Engineer: The target is a DUF1795 domain-containing protein from Brachybacterium: MTTATRTVTVQDPESTVPPMALDLPAGWVEVADAGPVLGAFSDARSLDPGIASNATLTAVPLAAGTDLEAWQSVVREEQLSTLPDLQVIEDRRLDTDDGTAQWHDSSVMTDPNGATLLVRRWSRVVPGIGLTLTLTTLPTVDARHGELFDGLAASWRLGASPRNGDSDARS

The starting nanobody, numbered sequentially, is: EVQLVESGGGLVQPGGSLRLSCVGSGRTFRLYTVGWYRQAPGQEPEFLARINSFGRTTYADSVKGRFTISRDLAKSTVYLQMDYLKPEDTAVYYCNAELGFLNVEAWGQGTQVTVSS

Modelled complex:
């Protein structure tokens, strides 16, 4: 089993959304044509029927002065109105090592085929923009690989040239 | 919960124009990425255009230059302007709305567009 990670960068040069980077776990690939999301990533080695574990990066505009807690209230309101069988497992602010404020929520729901899905989100706010990393997986996969998903989220960084192999690093 | 209602389909002669409308419900509709798709009988569904919550648009090559997507946030409406219509454009046209940070998706019921002399 390989544990090597690969850094990917997500950037929209025509918007105010900051560039972002993630360190993908071994066997994960970037999905071409991510559709409405800024970036989409999938575990190409997933053997579970019905779904490969996947992650997306998204951005939405926020009203001026919206902080993380206020934005999470919008997220929760939308969850309750659009996902009626949702069962919340975790919904809390994270302390991160680099001082970046994040929010984490985790929930289960049933897809149209009757499979139970586990969804984890990590959320951040920058001025005027709400950013979300969303992981979709199965409860059994999360039980076995939850630390790998935590590592993926911990690697999520904004404007992070030095971790992309940029020679500007001073450490 | 977001619900979508399409309108503006109908019969039009080749070379004509139509404007489709997709009205979205709910105060959060402005955060959704909204797109248009079409499906002719016996064909796979085809992506046409989308507009995200920042107003950024994307078009399929097959309609670029003939179709224009736009959004009126005050009216909670997304438009597809279709110009220089051809018989090949005959299909049921669907509005789709996605909210990526929740993986939520909604579809309209579709509106028929028929291009025929």

All structures and binding effects here are computed predictions, not experimental findings.

Is the interaction likely to be reinforced by Phe54 to Tyr? This CDR2 ring rests against the target's Val17, Ala59, Val60, Pro61 and Ile129.

Analyst: No, likely undermined, and badly. The mutant cannot be placed reliably on the target. That patch is hydrophobic, so burying a hydroxyl there is probably costly.

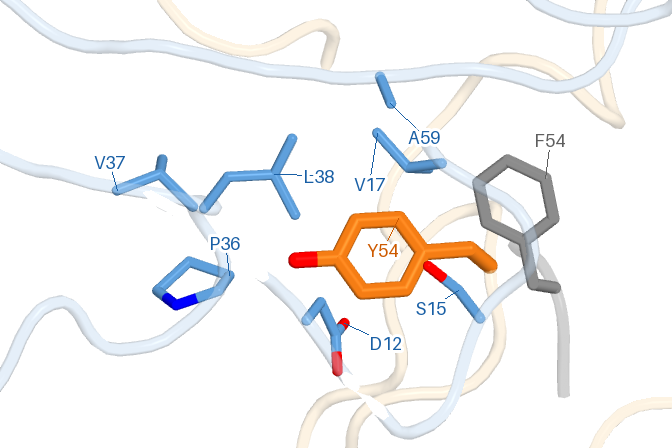
Phe54 to Tyr, with the old side chain gray, the new one orange, and target residues including Val17 and Ala59 blue. Throughout, dashed lines are the polar contacts of just the one model drawn; the text follows the consensus of the predictions, so the two can differ.

Engineer: CDR3's Glu98 touches target Pro36. Should I worry that Glu98 to Asp might wreck binding?

Analyst: No, the prediction leaves binding about the same. The shorter acid still reaches Pro36, which binder Arg50 now also touches. The template stays.

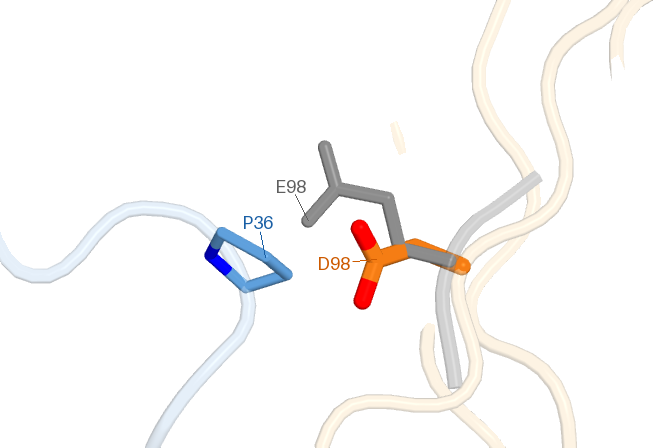
Glu98 to Asp beside target Pro36.

Engineer: Judge Arg56 to Tyr with Gly100 to Thr. CDR2's Arg56 contacts target Glu14 and forms a salt bridge with Asp12, while CDR3's Gly100 grazes target Val37, Thr56 and Thr58. Does binding drop?

Analyst: Yes, predicted binding drops sharply, and no dependable binding arrangement emerges. Either substitution, or both, could be responsible.

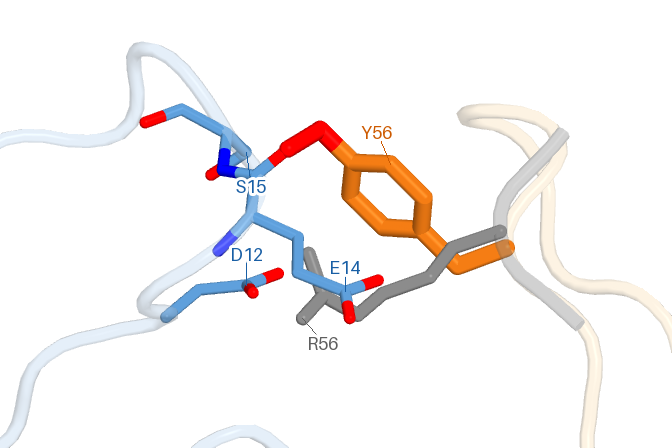
Arg56 to Tyr near target Asp12, Glu14 and Ser15.

Engineer: CDR1's Leu31 leans on target Val60. How does Leu31 to Trp affect the thermodynamic favourability of binding?

Analyst: It goes up in the model, so this mutant becomes the template. Trp31 keeps Val60, reaches the target helix at Trp71, Val74 and Val75, and hydrogen-bonds to Pro61's backbone. The indole probably fills hydrophobic space that leucine leaves open, outweighing contacts lost at binder Glu98 and Leu99.

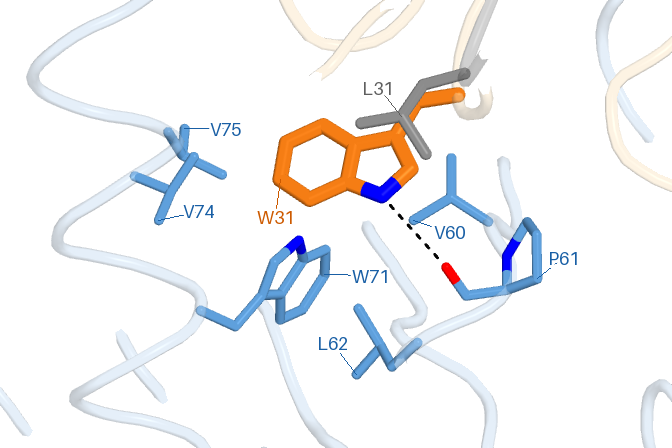
Leu31 to Trp among target Val60, Pro61, Trp71, Val74 and Val75.

Engineer: Is the interaction likely to be reinforced by Glu98 to Gln with Gly100 to Pro? Glu98 now only brushes target Pro36, and Gly100 has no lasting contact.

Analyst: Yes, likely reinforced, and both enter the template. Gln98 meets Pro36, Pro100 covers Pro36 and Val37 on that target loop, and binder Phe101 gains contact with target Arg121. Proline may stiffen CDR3 while adding nonpolar surface, but neither substitution can take the credit alone.

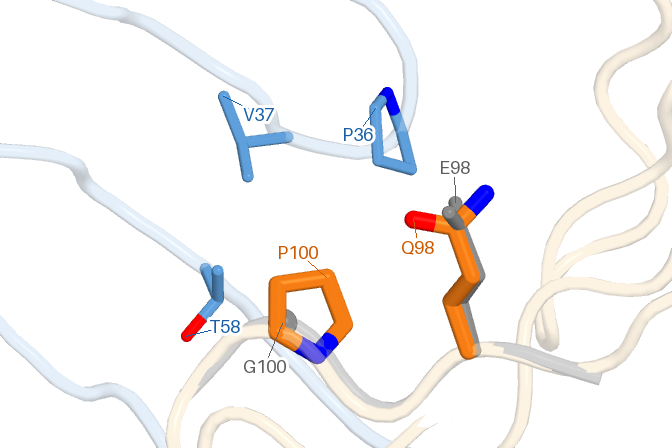
Gly100 to Pro and Glu98 to Gln near target Pro36, Val37 and Thr58.

Engineer: In CDR2, Arg50 lies against target Gly35 and Pro36, and Ser53 against Pro61. Should I worry about Arg50 to Ser with Ser53 to Thr?

Analyst: Yes, binding is predicted to worsen. Thr53 retains Pro61, but Ser50 loses steady contact with the target. Lost reach is a plausible cause, though threonine's added bulk could also matter.

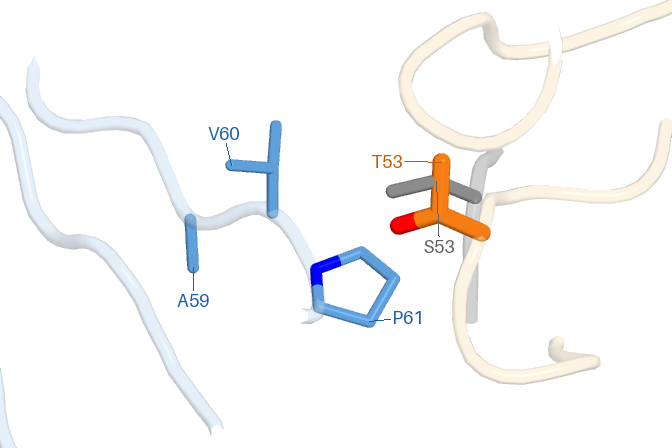
Ser53 to Thr beside target Ala59, Val60 and Pro61.

Engineer: Judge Arg30 to Pro with Gln98 back to Glu. CDR1's Arg30 skims target Pro61, and Gln98 rests on target Pro36. Does binding drop?

Analyst: No, it holds steady in the prediction, and the template stays. Pro30 remains peripheral, and Glu98 only brushes Pro36. This hints that Pro100 matters more than Gln98, although the substitution at 30 clouds the comparison.

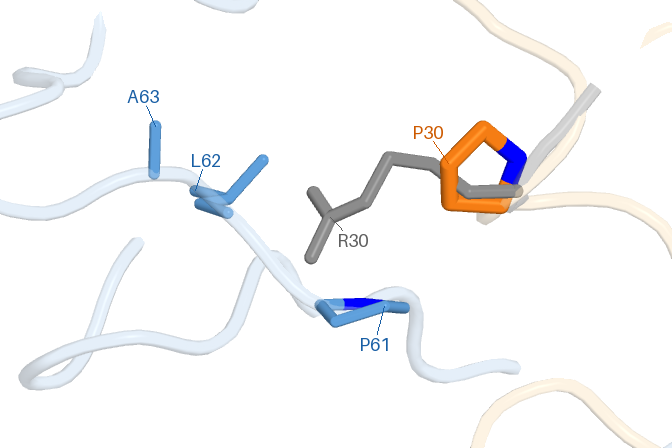
Arg30 to Pro near target Pro61, Leu62 and Ala63.

Engineer: The template's Arg56 forms salt bridges with target Asp12 and Glu14. How does Arg56 to Phe affect the favourability of binding?

Analyst: It is predicted to go down. Phe56 hardly reaches either acid, and binder Arg50 and Pro100 lose contacts along target Gly35 to Val37. A rigid aromatic ring seems to give up the charge pairing with little in return.

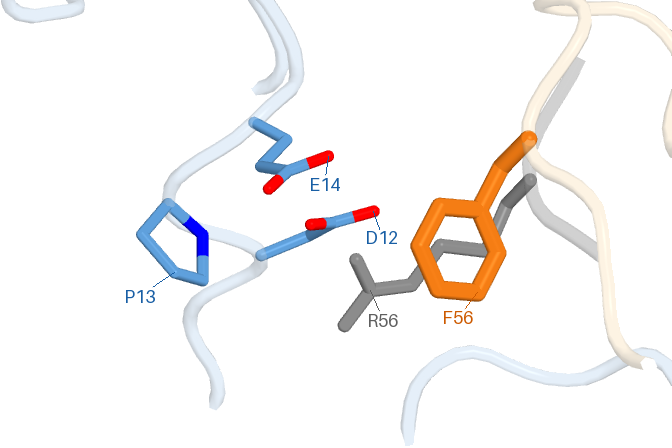
Arg56 to Phe near target Asp12, Pro13 and Glu14.

Engineer: CDR1's Arg27 touches target Val74 and pairs with Glu77. Is the interaction likely to be reinforced by Arg27 to Lys?

Analyst: No, likely left as is. Lys27 gives up Val74 but keeps the salt bridge, suggesting that either positive side chain serves. The template keeps arginine.

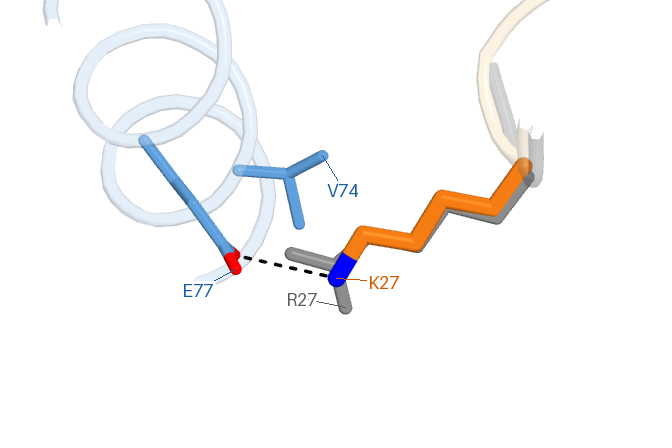
Arg27 to Lys beside target Val74 and Glu77.

Engineer: Should I worry about Trp31 to Val? The indole contacts target Val60, Trp71, Val74, Val75 and Pro61's backbone.

Analyst: Yes, binding is predicted to worsen greatly. Val31 touches only Val60 and Pro61, losing the helix and the hydrogen bond. Binder Arg56 and Phe101 also lose contacts. Valine is probably too small to span this site.

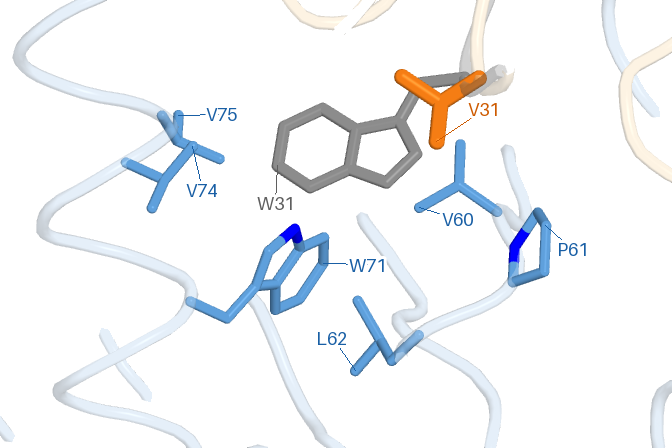
Trp31 to Val among target Val60, Pro61, Trp71, Val74 and Val75.

Engineer: CDR3's Leu102 sits against the target helix at Val75, Glu78 and Gln79. Judge Leu102 to Phe: does binding drop?

Analyst: Yes, it drops in the model. Phe102 keeps the same neighbours, but binder Phe101 loses its backbone hydrogen bond to target Arg121, and binder Arg50 leaves target Gly35 and Pro36. The bulkier ring may nudge the nanobody out of position.

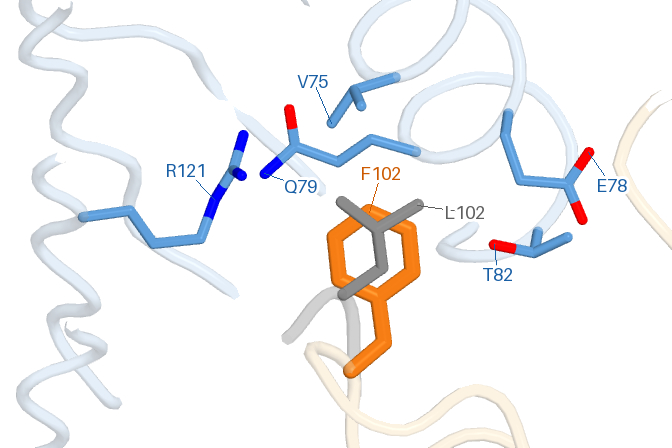
Leu102 to Phe near target Val75, Glu78, Gln79 and Arg121.

Engineer: How is favourability affected by Tyr32 to Leu with Arg56 to Ile? CDR1's Tyr32 hydrogen-bonds to target Glu78, and Arg56 pairs with target Asp12 and Glu14.

Analyst: It is predicted to be about unaffected, so the template stays. Leu32 makes no steady contact, and Ile56 lies against target Glu14 and Ser15. Binder Thr28 loses its hydrogen bond to Glu78, while binder Glu1 and Leu99 gain contacts there. These shifts may compensate, so the salt bridges appear dispensable, at least in this combination.

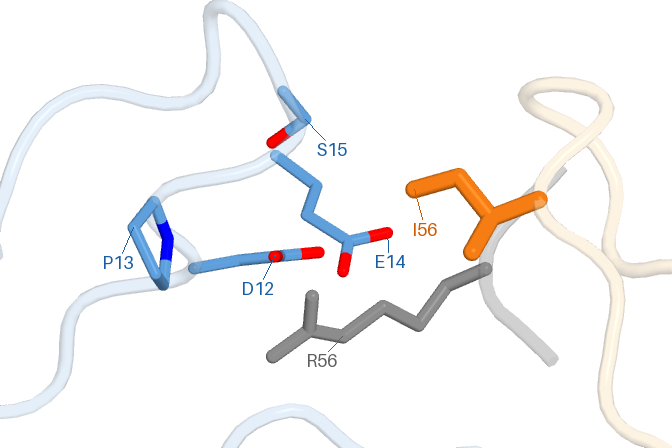
Arg56 to Ile near target Asp12, Glu14 and Ser15.

Engineer: Is the interaction likely to be reinforced by Leu102 to Gln, where leucine meets target Val75, Glu78 and Gln79?

Analyst: No, likely undermined. Gln102 keeps Gln79 and hydrogen-bonds to target Arg121, but loses Val75 and Glu78. Binder Pro100 also shifts from target Pro36 and Val37 to Thr58 and Val60. The polar bond apparently cannot replace leucine's nonpolar fit.

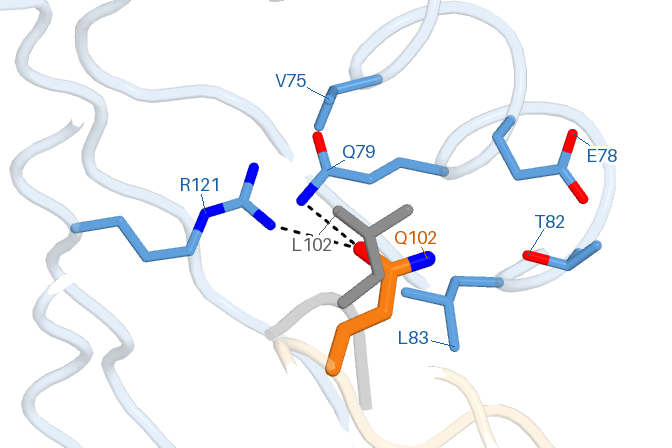
Leu102 to Gln near target Val75, Glu78, Gln79 and Arg121.

Engineer: Phe54 still covers target Val17, Ala59, Val60, Pro61 and Ile129. Might Phe54 to Met wreck binding?

Analyst: No, it seems to leave predicted binding alone. Met54 covers the same patch, and binder Ser53 gains a hydrogen bond to Ala59's backbone. Given the tyrosine result, nonpolar character probably matters more than aromaticity. The template keeps phenylalanine.

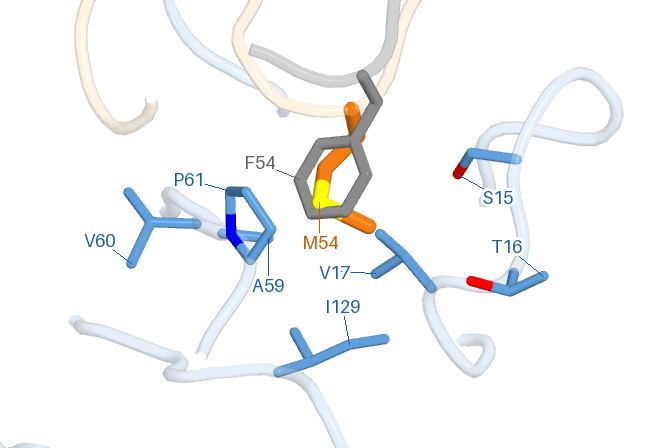
Phe54 to Met among target Val17, Ala59, Val60, Pro61 and Ile129.

Engineer: CDR3's Asn103 touches target Met109. Judge Asn103 to Leu: does binding drop?

Analyst: No, it climbs in the prediction, and this mutant becomes the template. Leu103 settles against Val119 on a target strand, where a hydrocarbon side chain probably fits better than a polar amide.

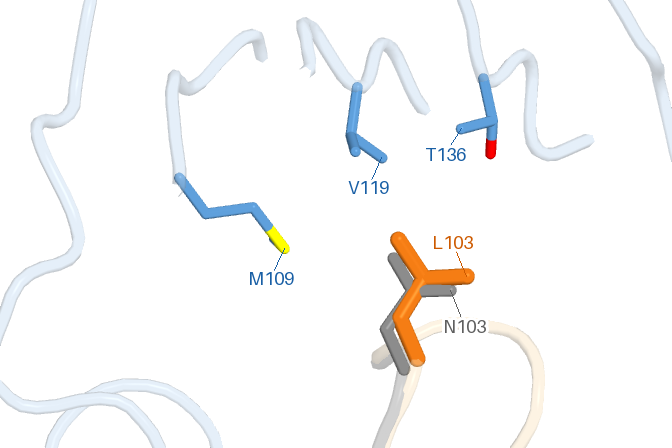
Asn103 to Leu near target Met109, Val119 and Thr136.

Engineer: Which design comes out best?

Analyst: The one combining Leu31 to Trp, Glu98 to Gln, Gly100 to Pro and Asn103 to Leu. It is predicted to bind far better than the start, with a confidently modelled interface.

Its sequence is: EVQLVESGGGLVQPGGSLRLSCVGSGRTFRWYTVGWYRQAPGQEPEFLARINSFGRTTYADSVKGRFTISRDLAKSTVYLQMDYLKPEDTAVYYCNAQLPFLLVEAWGQGTQVTVSS

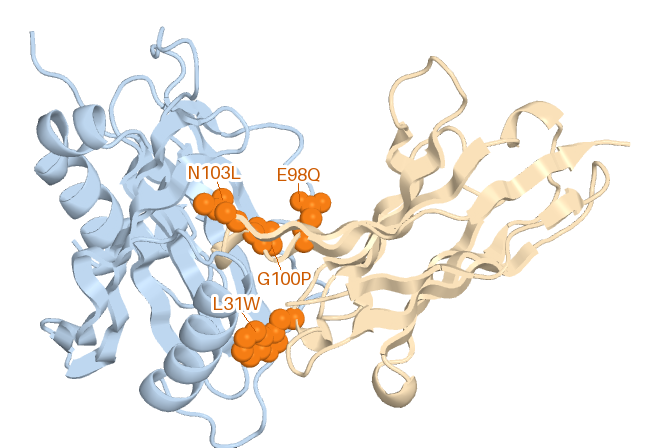
The final complex, with the target pale blue, the binder pale orange, and side chains differing from the start as orange spheres.

Engineer: What does this target want from a binder?

Analyst: The predictions favour well-fitted hydrophobic side chains: tryptophan at binder position 31 spanning target Val60 and the helix, phenylalanine or methionine at 54, and leucines at 102 and 103. They also favour Pro100, introduced with Gln98, over target Pro36 and Val37. Binder Phe101 and Val104 add contacts, but no substitution tests them.

Polar positions look more forgiving. Arginine or lysine at 27 pairs with target Glu77, and Arg56 suits target Asp12 and Glu14, though isoleucine is tolerated there alongside Leu32. The predictions argue against a small residue at 31, tyrosine at 54, phenylalanine at 56, and phenylalanine or glutamine at 102, as well as the pairs Ser50 with Thr53 and Tyr56 with Thr100.